Designing a minibinder for the amidohydrolase PncC

The starting design is an 81-residue minibinder that lays one strand alongside a strand of its target, the nicotinamide-nucleotide amidohydrolase PncC, and rests a helix on the neighbouring surface.

Target sequence: MSNLFHDNNYTVGELTKKLASKLTDLGLRLTTAESCTGGKLSVALCAEENTAEFYDVGLVVFSDEAKTRILGVRPETLARYTAVSEQTVTEMAASIRDIAQADISIAISGYAGPEGGDDGTAAGTVCFAWNIRGETKTRTVLFSGDCQDVVEKAVHFSLAELLAALSDGHNG

Starting binder sequence: MARDGEPDVEVVVDSIEVDDEVVRAILEVVGPGRYRLRVQVGEHEVDVEVDDPDLLPIVLEVEVRRLLRLRRAELEEADAR

A model of the two together, with the target as the first chain:
Amino acid sequence: MSNLFHDNNYTVGELTKKLASKLTDLGLRLTTAESCTGGKLSVALCAEENTAEFYDVGLVVFSDEAKTRILGVRPETLARYTAVSEQTVTEMAASIRDIAQADISIAISGYAGPEGGDDGTAAGTVCFAWNIRGETKTRTVLFSGDCQDVVEKAVHFSLAELLAALSDGHNG
Amino acid sequence: MARDGEPDVEVVVDSIEVDDEVVRAILEVVGPGRYRLRVQVGEHEVDVEVDDPDLLPIVLEVEVRRLLRLRRAELEEADAR
């Protein structure tokens, strides 16, 4: 029987509970910068009774101006790649990690719908960055479903991928 | 390495675009209901995952168009020098 650990049947609540335990055990602190998910990632993390042990800051930045003014996303990045890009979430994740003095950050930017981007990017497209102690991994996912489905799937994906990265560990 | 094996499935799709640009696309199944499409044009690359394979043609069309625009802008900058 396969004993693969990439089981994504966990609920968001189960993921946050596992993640809270893992972060606390490792002595790591998490921060977040959200756009299209509108704070729902932060709400999910704050549902844990011991949230303050691993999480104390999360930002929601909707507009390009907010991304620049608050998170220091370069205007050149936004002009060249748009707000929904791996380049933008990379800068968001690096900035919020520095602001929060955290070990780990998650940044999310996407088009939950019903409209996509002016550049033709499909509605349902969401970009993610995980910055773990200065090393950034990014993903872009086009989720099926309506706006609510996309947001729920994005929150789930952001947590599941972080938990997997912390559980798999790079050898070392 | 049991868990770090090669991709289960890899498909390379090449196409010829205006001005002889080569488009490379690689499809990988990365888990149940998870499909990853990597698209390359010149030095530009994107890696997009979908949760429904019916979305793959949409991603391919959009990303090829985006990468060709980036490539065109890169060439125009070089000509301006």

The backbone of binder Glu49 pairs with target Thr140 and Leu142. Just beyond it, binder Asp51 meets target Ser144 and Lys153, while the helix runs from target Leu142 past Gly120 to Arg80 and Tyr81. All structures and binding effects here are computed, and none is measured. Each candidate edits the best binder so far, called the template.

What does Arg3Leu/Asp51Asn/Arg69Tyr do? Binder Arg3 has no lasting contact, and Arg69 hydrogen-bonds to the backbone of target Asp119. Binder Asp51 lies against target Phe143, hydrogen-bonds to Ser144 and forms a salt bridge with Lys153.

Result: Predicted affinity falls sharply, and no reliable docking emerges. Neutral asparagine cannot keep the salt bridge, a plausible cause, though the other edits may contribute.

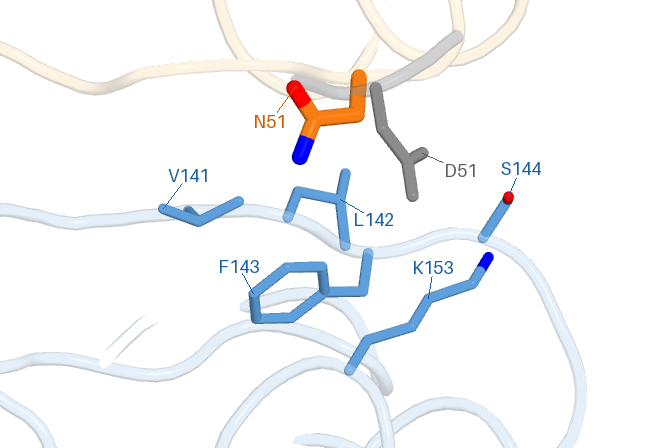
Asp51Asn, overlaid on the earlier pose near target Phe143, Ser144 and Lys153, with the old side chain gray, the new one orange and target residues blue. The close-ups each come from a single predicted structure, whose polar contacts are dashed; only those that persist from model to model count as bonds in the text.

How does Ala2Asp/Gly33Leu/Glu49Asp fare? Binder Ala2 and Gly33 have no regular partners, while Glu49, besides pairing strands, touches target Val141 and Phe157.

Result: Predicted binding is improved, and this becomes the template. Asp49 keeps the pairing and lies against target Arg139 and Val141, while binder Arg34 now meets Phe157. The shorter acid may fit better here, but its share of the gain is not isolated.

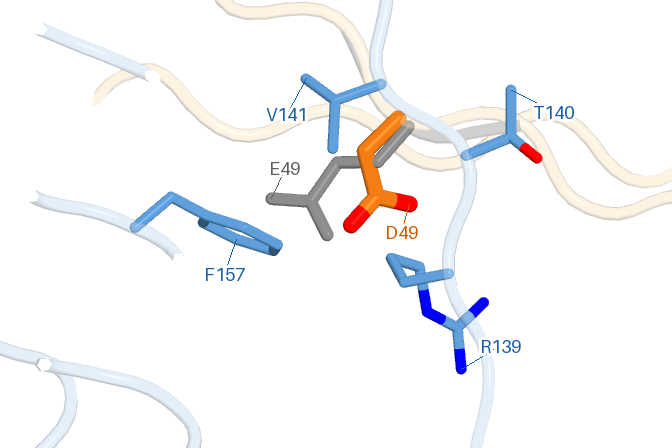
Glu49Asp with target Arg139, Thr140, Val141 and Phe157.

Does Ile58Leu matter? This isoleucine in the binder's helix only grazes target Ala122.

Result: Predicted binding is essentially unchanged, so the template stays. Leucine sits more fully against Ala122, apparently to little effect.

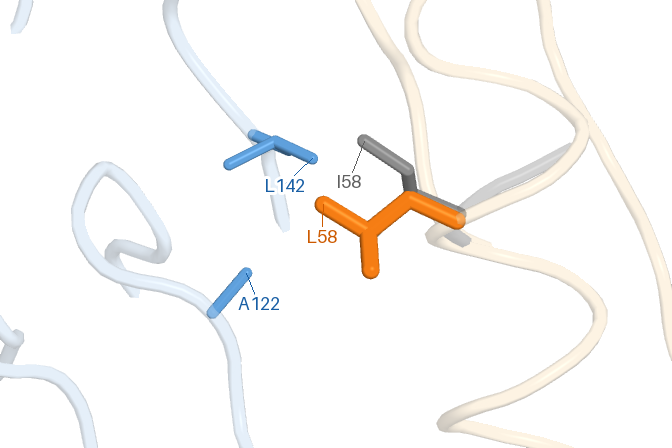
Ile58Leu with target Ala122 and Leu142.

What about Asp19Gly, in a binder loop with no persistent target contact?

Result: Predicted affinity rises, and the edit is kept. Gly19 has no partner either, so contacts offer no explanation; glycine may ease a turn in the binder's fold.

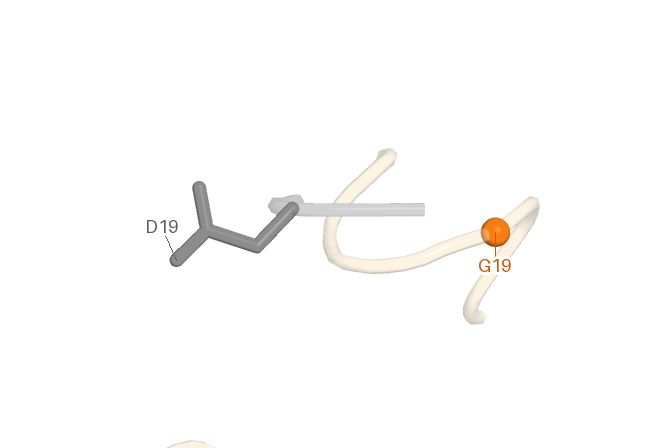
Asp19Gly, with the old binder overlaid on the new pose and no target residue close enough to draw.

What happens with Arg34Gln? Binder Arg34 forms a salt bridge with target Glu161 and touches Phe157, but sits near the like charge of Arg139.

Result: The predicted effect is strongly negative. The binder shifts, Gln34 settles against target Phe5, and binder Asp49 loses Arg139. The salt bridge probably helps position this particular template.

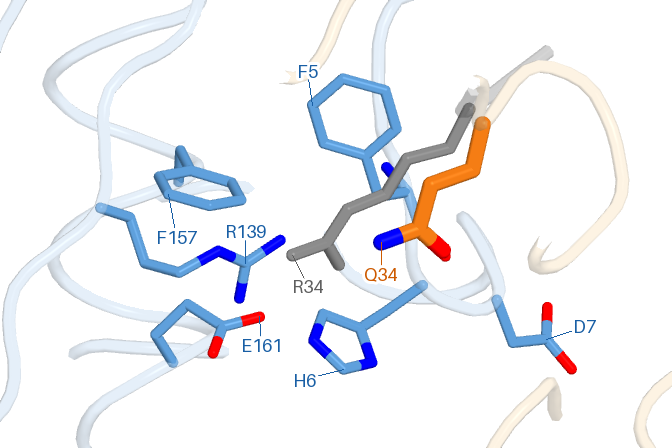
Arg34Gln with target Phe5, Arg139, Phe157 and Glu161.

Where does Pro32Thr/Gln40His/Asp47Leu/Leu55Ala lead? Binder Pro32 brushes target His6, and Gln40 has no partner. Binder Asp47 forms a salt bridge with target Arg139, and Leu55 rests on Leu142 and Ser144.

Result: It underperforms badly in silico, and the binder moves. Thr32 and His40 hold nothing, Leu47 skims target Glu86 and Thr140, and Ala55 scarcely reaches Leu142. Losing both a charge pair and hydrophobic cover is a likely reason.

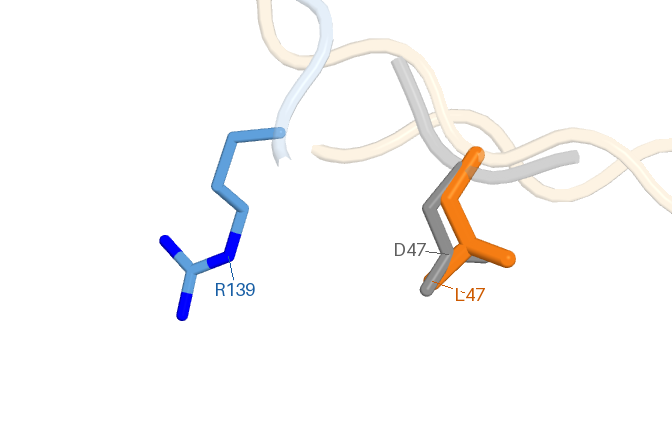
Asp47Leu with target Arg139.

How does the helix respond to Val59Leu/Val62Ala/Ala73Leu? Binder Val59 touches target Leu142, Val62 touches Gly120, and Ala73 has no partner.

Result: The edits are expected to help, and all are carried forward. Leu59 still covers Leu142, Ala62 nestles against target Thr121 and Ala122, and Leu73 grazes Arg80. Binder Val48 and Val50 gain contacts with target Val141 and Leu142, though binder Arg66 loses its salt bridge to Asp119 and Asp49 leaves Arg139. The helix may be seating more snugly.

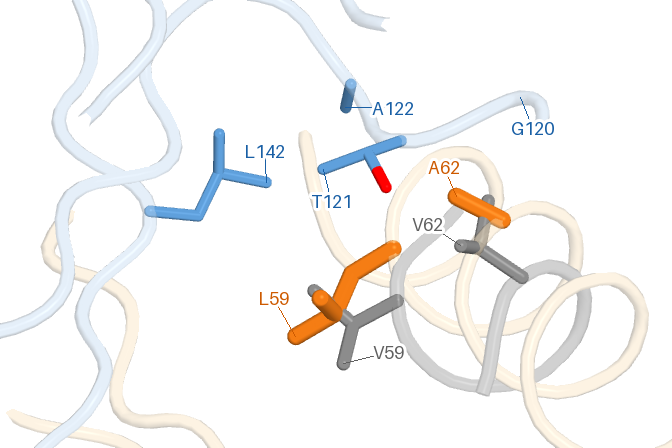
Val62Ala and Val59Leu with target Gly120, Thr121, Ala122 and Leu142.

What comes of Pro32Thr/Val50Ser/Arg69Glu/Glu77Ala? Binder Pro32 now brushes target Leu4, and Val50 touches Leu142. Binder Arg69 hydrogen-bonds to the backbone of target Ala79 and Arg80, and Glu77 forms a salt bridge with Arg80.

Result: Predicted binding is greatly reduced. Thr32 meets target His6 and Ser50 adds a hydrogen bond to the Leu142 backbone, but Glu69 and Ala77 disengage, and binder Ala62 and Arg66 no longer lie against target Thr121. The helix seems to lose its anchoring.

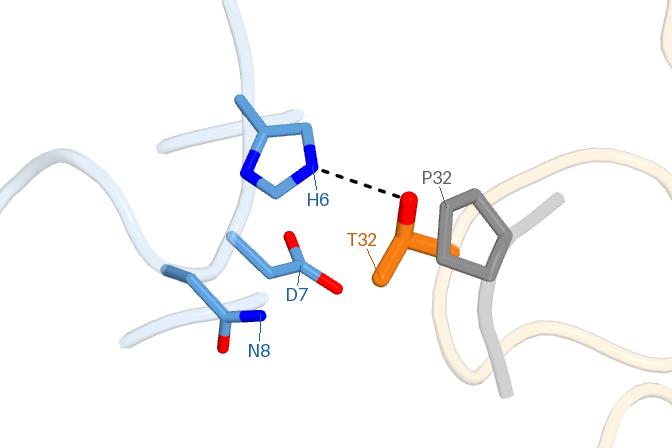
Pro32Thr with target His6, Asp7 and Asn8.

And Arg65Tyr/Leu70Arg/Glu77Met? Binder Arg65 skims target Asp119 and Gly120, Leu70 rests on Arg80 and Tyr81, and Glu77 pairs with Arg80.

Result: Predicted affinity falls steeply. Tyr65 lies against Asp119 and Gly120, but Arg70 hardly reaches Tyr81 and Met77 holds nothing. Binder Glu74 takes over the salt bridge, while Arg69 loses its backbone bonds. A positive side chain probably suits the patch beside target Arg80 poorly.

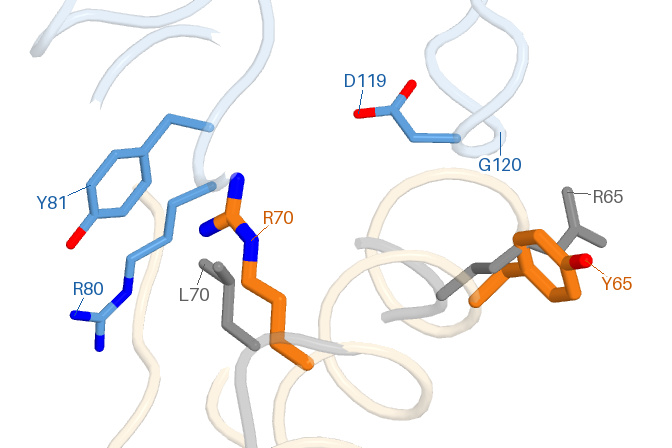
Leu70Arg and Arg65Tyr with target Arg80, Tyr81, Asp119 and Gly120.

What do Leu33Ser/Leu55Ile/Arg66Lys bring? Binder Leu33 grazes target Leu4 and Phe5, Leu55 covers Leu142 and Ser144, and Arg66 hydrogen-bonds to Thr121 and the Val84 backbone.

Result: They are expected to hurt considerably. Ser33 brushes only Phe5, and Ile55 loses Ser144. Lys66 keeps Thr121 and touches Asp119 but misses Val84, perhaps because lysine lacks arginine's broad hydrogen-bonding head. Any of these losses could matter.

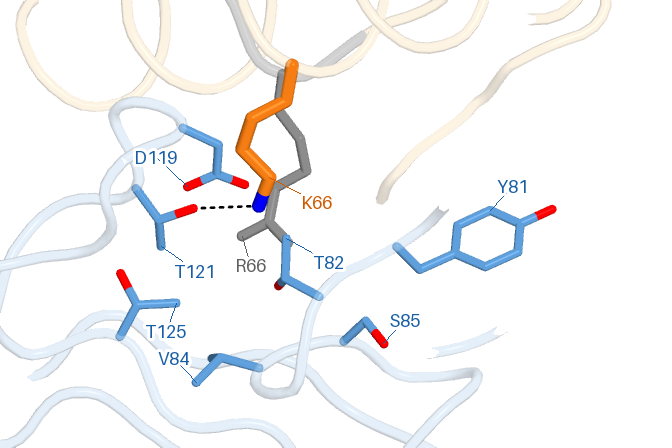
Arg66Lys with target Val84, Asp119 and Thr121.

How does Leu33Tyr/Asp49Pro/Arg69Glu/Glu77Ser compare? Binder Leu33 skims target Leu4 and Phe5, while Asp49 pairs strands and touches Phe5 and Val141. Binder Arg69 and Glu77 hold the target's Ala79–Arg80 segment.

Result: The predicted effect is severely negative, with no trustworthy placement. Proline lacks the backbone NH needed for strand pairing, and the helix edits remove useful charges, so both regions may suffer.

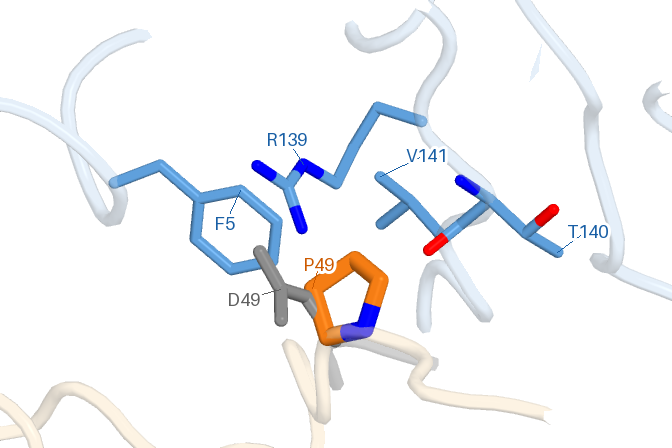
Asp49Pro, overlaid on the earlier pose, with target Phe5, Arg139, Thr140 and Val141.

Does Asp4Asn make a difference? Binder Asp4 sits in a loop without a regular target partner.

Result: Predicted affinity is about level, and the template stands. Asn4 is equally unengaged, so this charge seems unimportant.

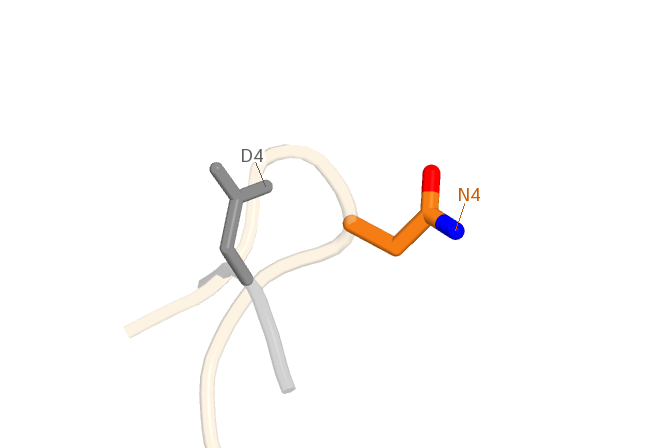
Asp4Asn, with the old binder overlaid on the new pose and no target residue within drawing range.

What follows from Val18Glu/Leu33Gly/Asp49Glu/Leu73Ala? Binder Val18 has no partner, Leu33 grazes target Leu4 and Phe5, Asp49 pairs with Thr140 and Leu142, and Leu73 brushes Arg80.

Result: Predicted binding is drastically reduced, and the docking is uncertain. The edits at 33, 49 and 73 restore starting residues that once allowed a bound model, so the cause may lie in the combination or in Glu18.

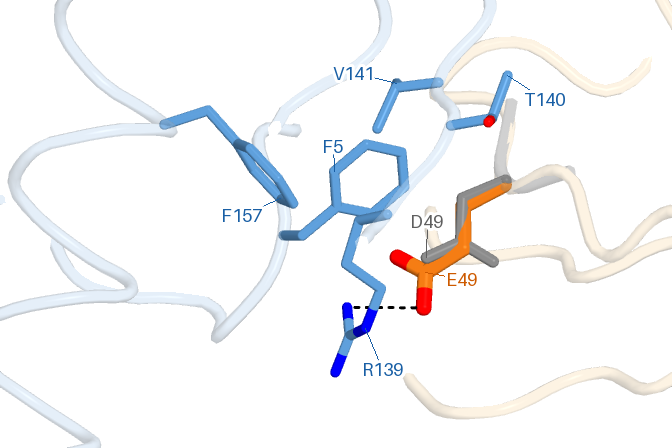
Asp49Glu with target Phe5, Arg139, Val141 and Phe157.

What if Ala62Val is made alone? Binder Ala62 lies against target Thr121 and Ala122.

Result: Predicted affinity falls. Val62 only skims target Gly120 through Ala122, and binder Arg66 loses its Val84 bond and its packing against Thr121. The branched side chain probably props the helix away from this loop.

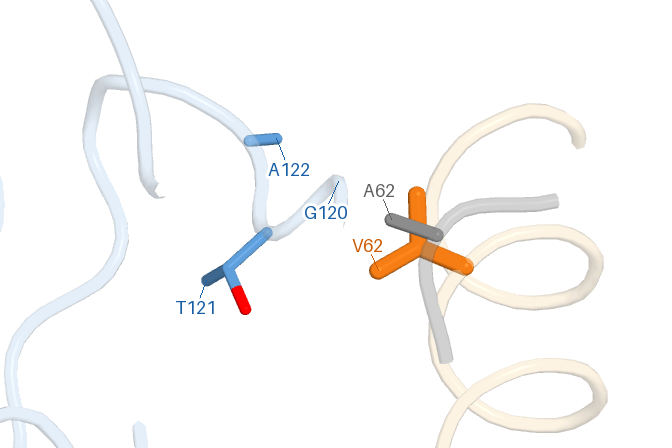
Ala62Val with target Gly120, Thr121 and Ala122.

How do Gly19Asp/Pro32Asp/Leu33Gly/Leu68Ala fare? Binder Gly19 and Leu68 have no partners, Pro32 brushes target Leu4, and Leu33 brushes Leu4 and Phe5.

Result: The candidate underperforms in silico. Of the new residues only Asp32 reaches the target, grazing His6, and binder Arg34 loses its salt bridge to Glu161. A looser binder loop could be responsible, as could undoing Asp19Gly.

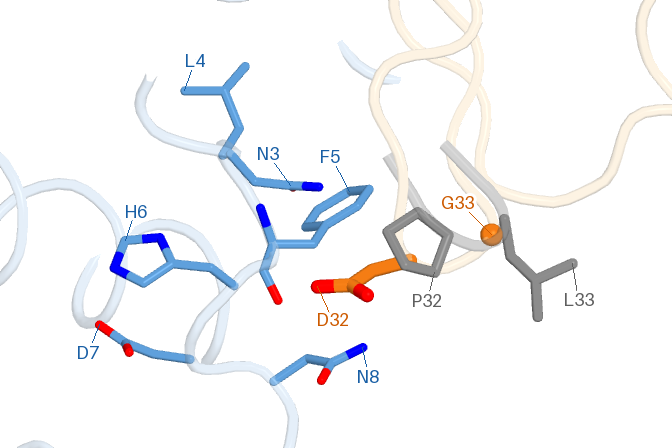
Pro32Asp and Leu33Gly with target Leu4, Phe5 and His6.

What does Arg36Glu do? Binder Arg36 sits near target Arg139, another positive charge.

Result: Predicted binding is reduced. Glu36 finds no lasting partner, and binder Arg34 again loses target Glu161. The new acid may draw its neighbour Arg34 away, outweighing any relief of repulsion.

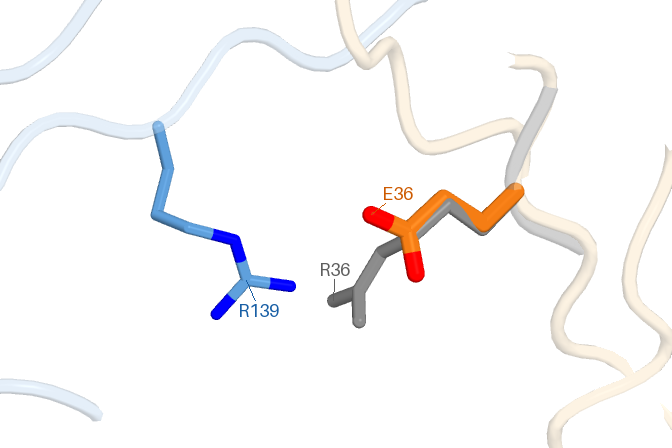
Arg36Glu with target Arg139.

What about Ser15Glu/Arg34Gln/Ile58Leu/Leu70Trp? Binder Ser15 has no partner, and Arg34 holds target Phe5 and Glu161, close to Arg139. Binder Ile58 grazes target Ala122, and Leu70 rests on Arg80 and Tyr81.

Result: It outperforms the template in silico and replaces it. Gln34 touches target Leu4 and hydrogen-bonds to its backbone, Leu58 meets Ala122, and Trp70 lies against Tyr81. Glu15 stays unengaged, and binder Arg66 releases target Thr121. Aromatic packing may help, but no edit can be singled out. Since Arg34Gln alone was predicted to hurt earlier, its effect likely depends on context.

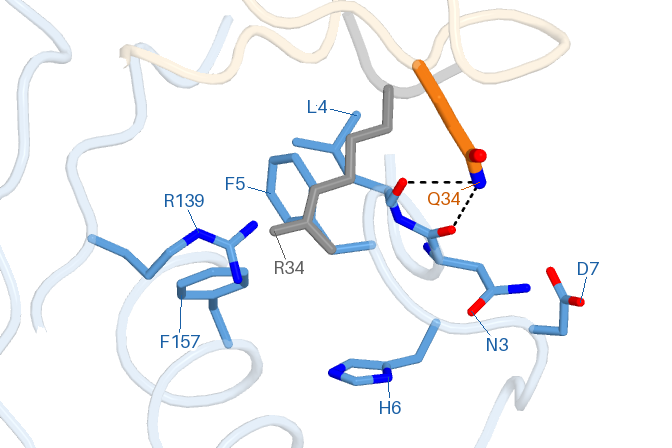
Arg34Gln with target Leu4, Phe5, Arg139 and Phe157.

Does Asp4Asn/Val18Glu/Gln40Glu change anything? None of these binder residues has a steady target partner.

Result: Predicted binding is practically unchanged, so the template is retained. The replacements also stay clear of the target, and Val18Glu appears tolerable in this setting.

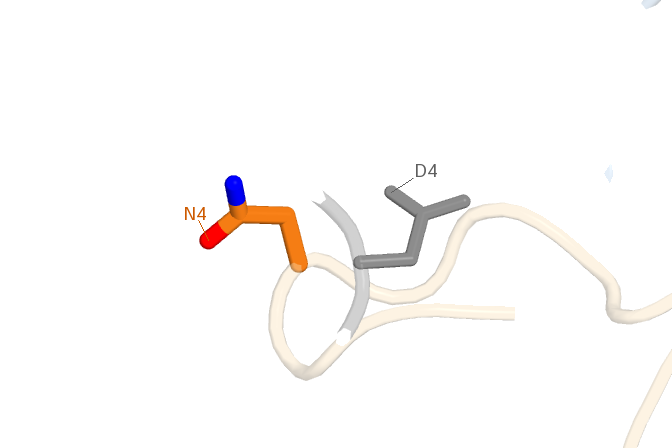
Asp4Asn, with the old binder overlaid on the new pose and no target residue near enough to show.

The best design overall carries Ala2Asp/Ser15Glu/Asp19Gly/Gly33Leu/Arg34Gln/Glu49Asp/Ile58Leu/Val59Leu/Val62Ala/Leu70Trp/Ala73Leu. Its predicted binding is far better than the starting design's, and its interface is modelled with confidence.

Final binder sequence: MDRDGEPDVEVVVDEIEVGDEVVRAILEVVGPLQYRLRVQVGEHEVDVDVDDPDLLPLLLEAEVRRLLRWRRLELEEADAR

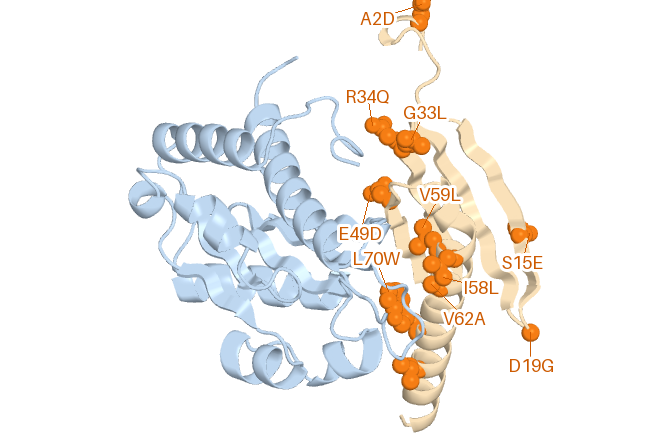
The final complex, target pale blue and binder pale orange, with side chains that differ from the start as orange spheres.

What, then, does PncC want from a binder? The predictions favor a strand paired with target Thr140 and Leu142, with binder Asp49 near Arg139 and Asp51 engaging Ser144 and Lys153. They favor hydrophobic cover for target Leu142 from binder Val50, Leu55 and Leu59, and a small residue at binder position 62 against Thr121. Further along the helix, they favor Arg66 and Arg69 bonding to target backbone, a large nonpolar side chain at 70 against Tyr81, and Glu77 opposite Arg80. Binder position 34 can use arginine to reach target Glu161 or, in the final setting, glutamine to reach Leu4.

The predictions argue against valine at binder position 62 and glutamate at 36, each tested alone. On the weaker evidence of combined edits, they also discourage proline in the pairing strand, shrinking Leu55, arginine at 70, and removing the charges at 47, 51, 69 or 77.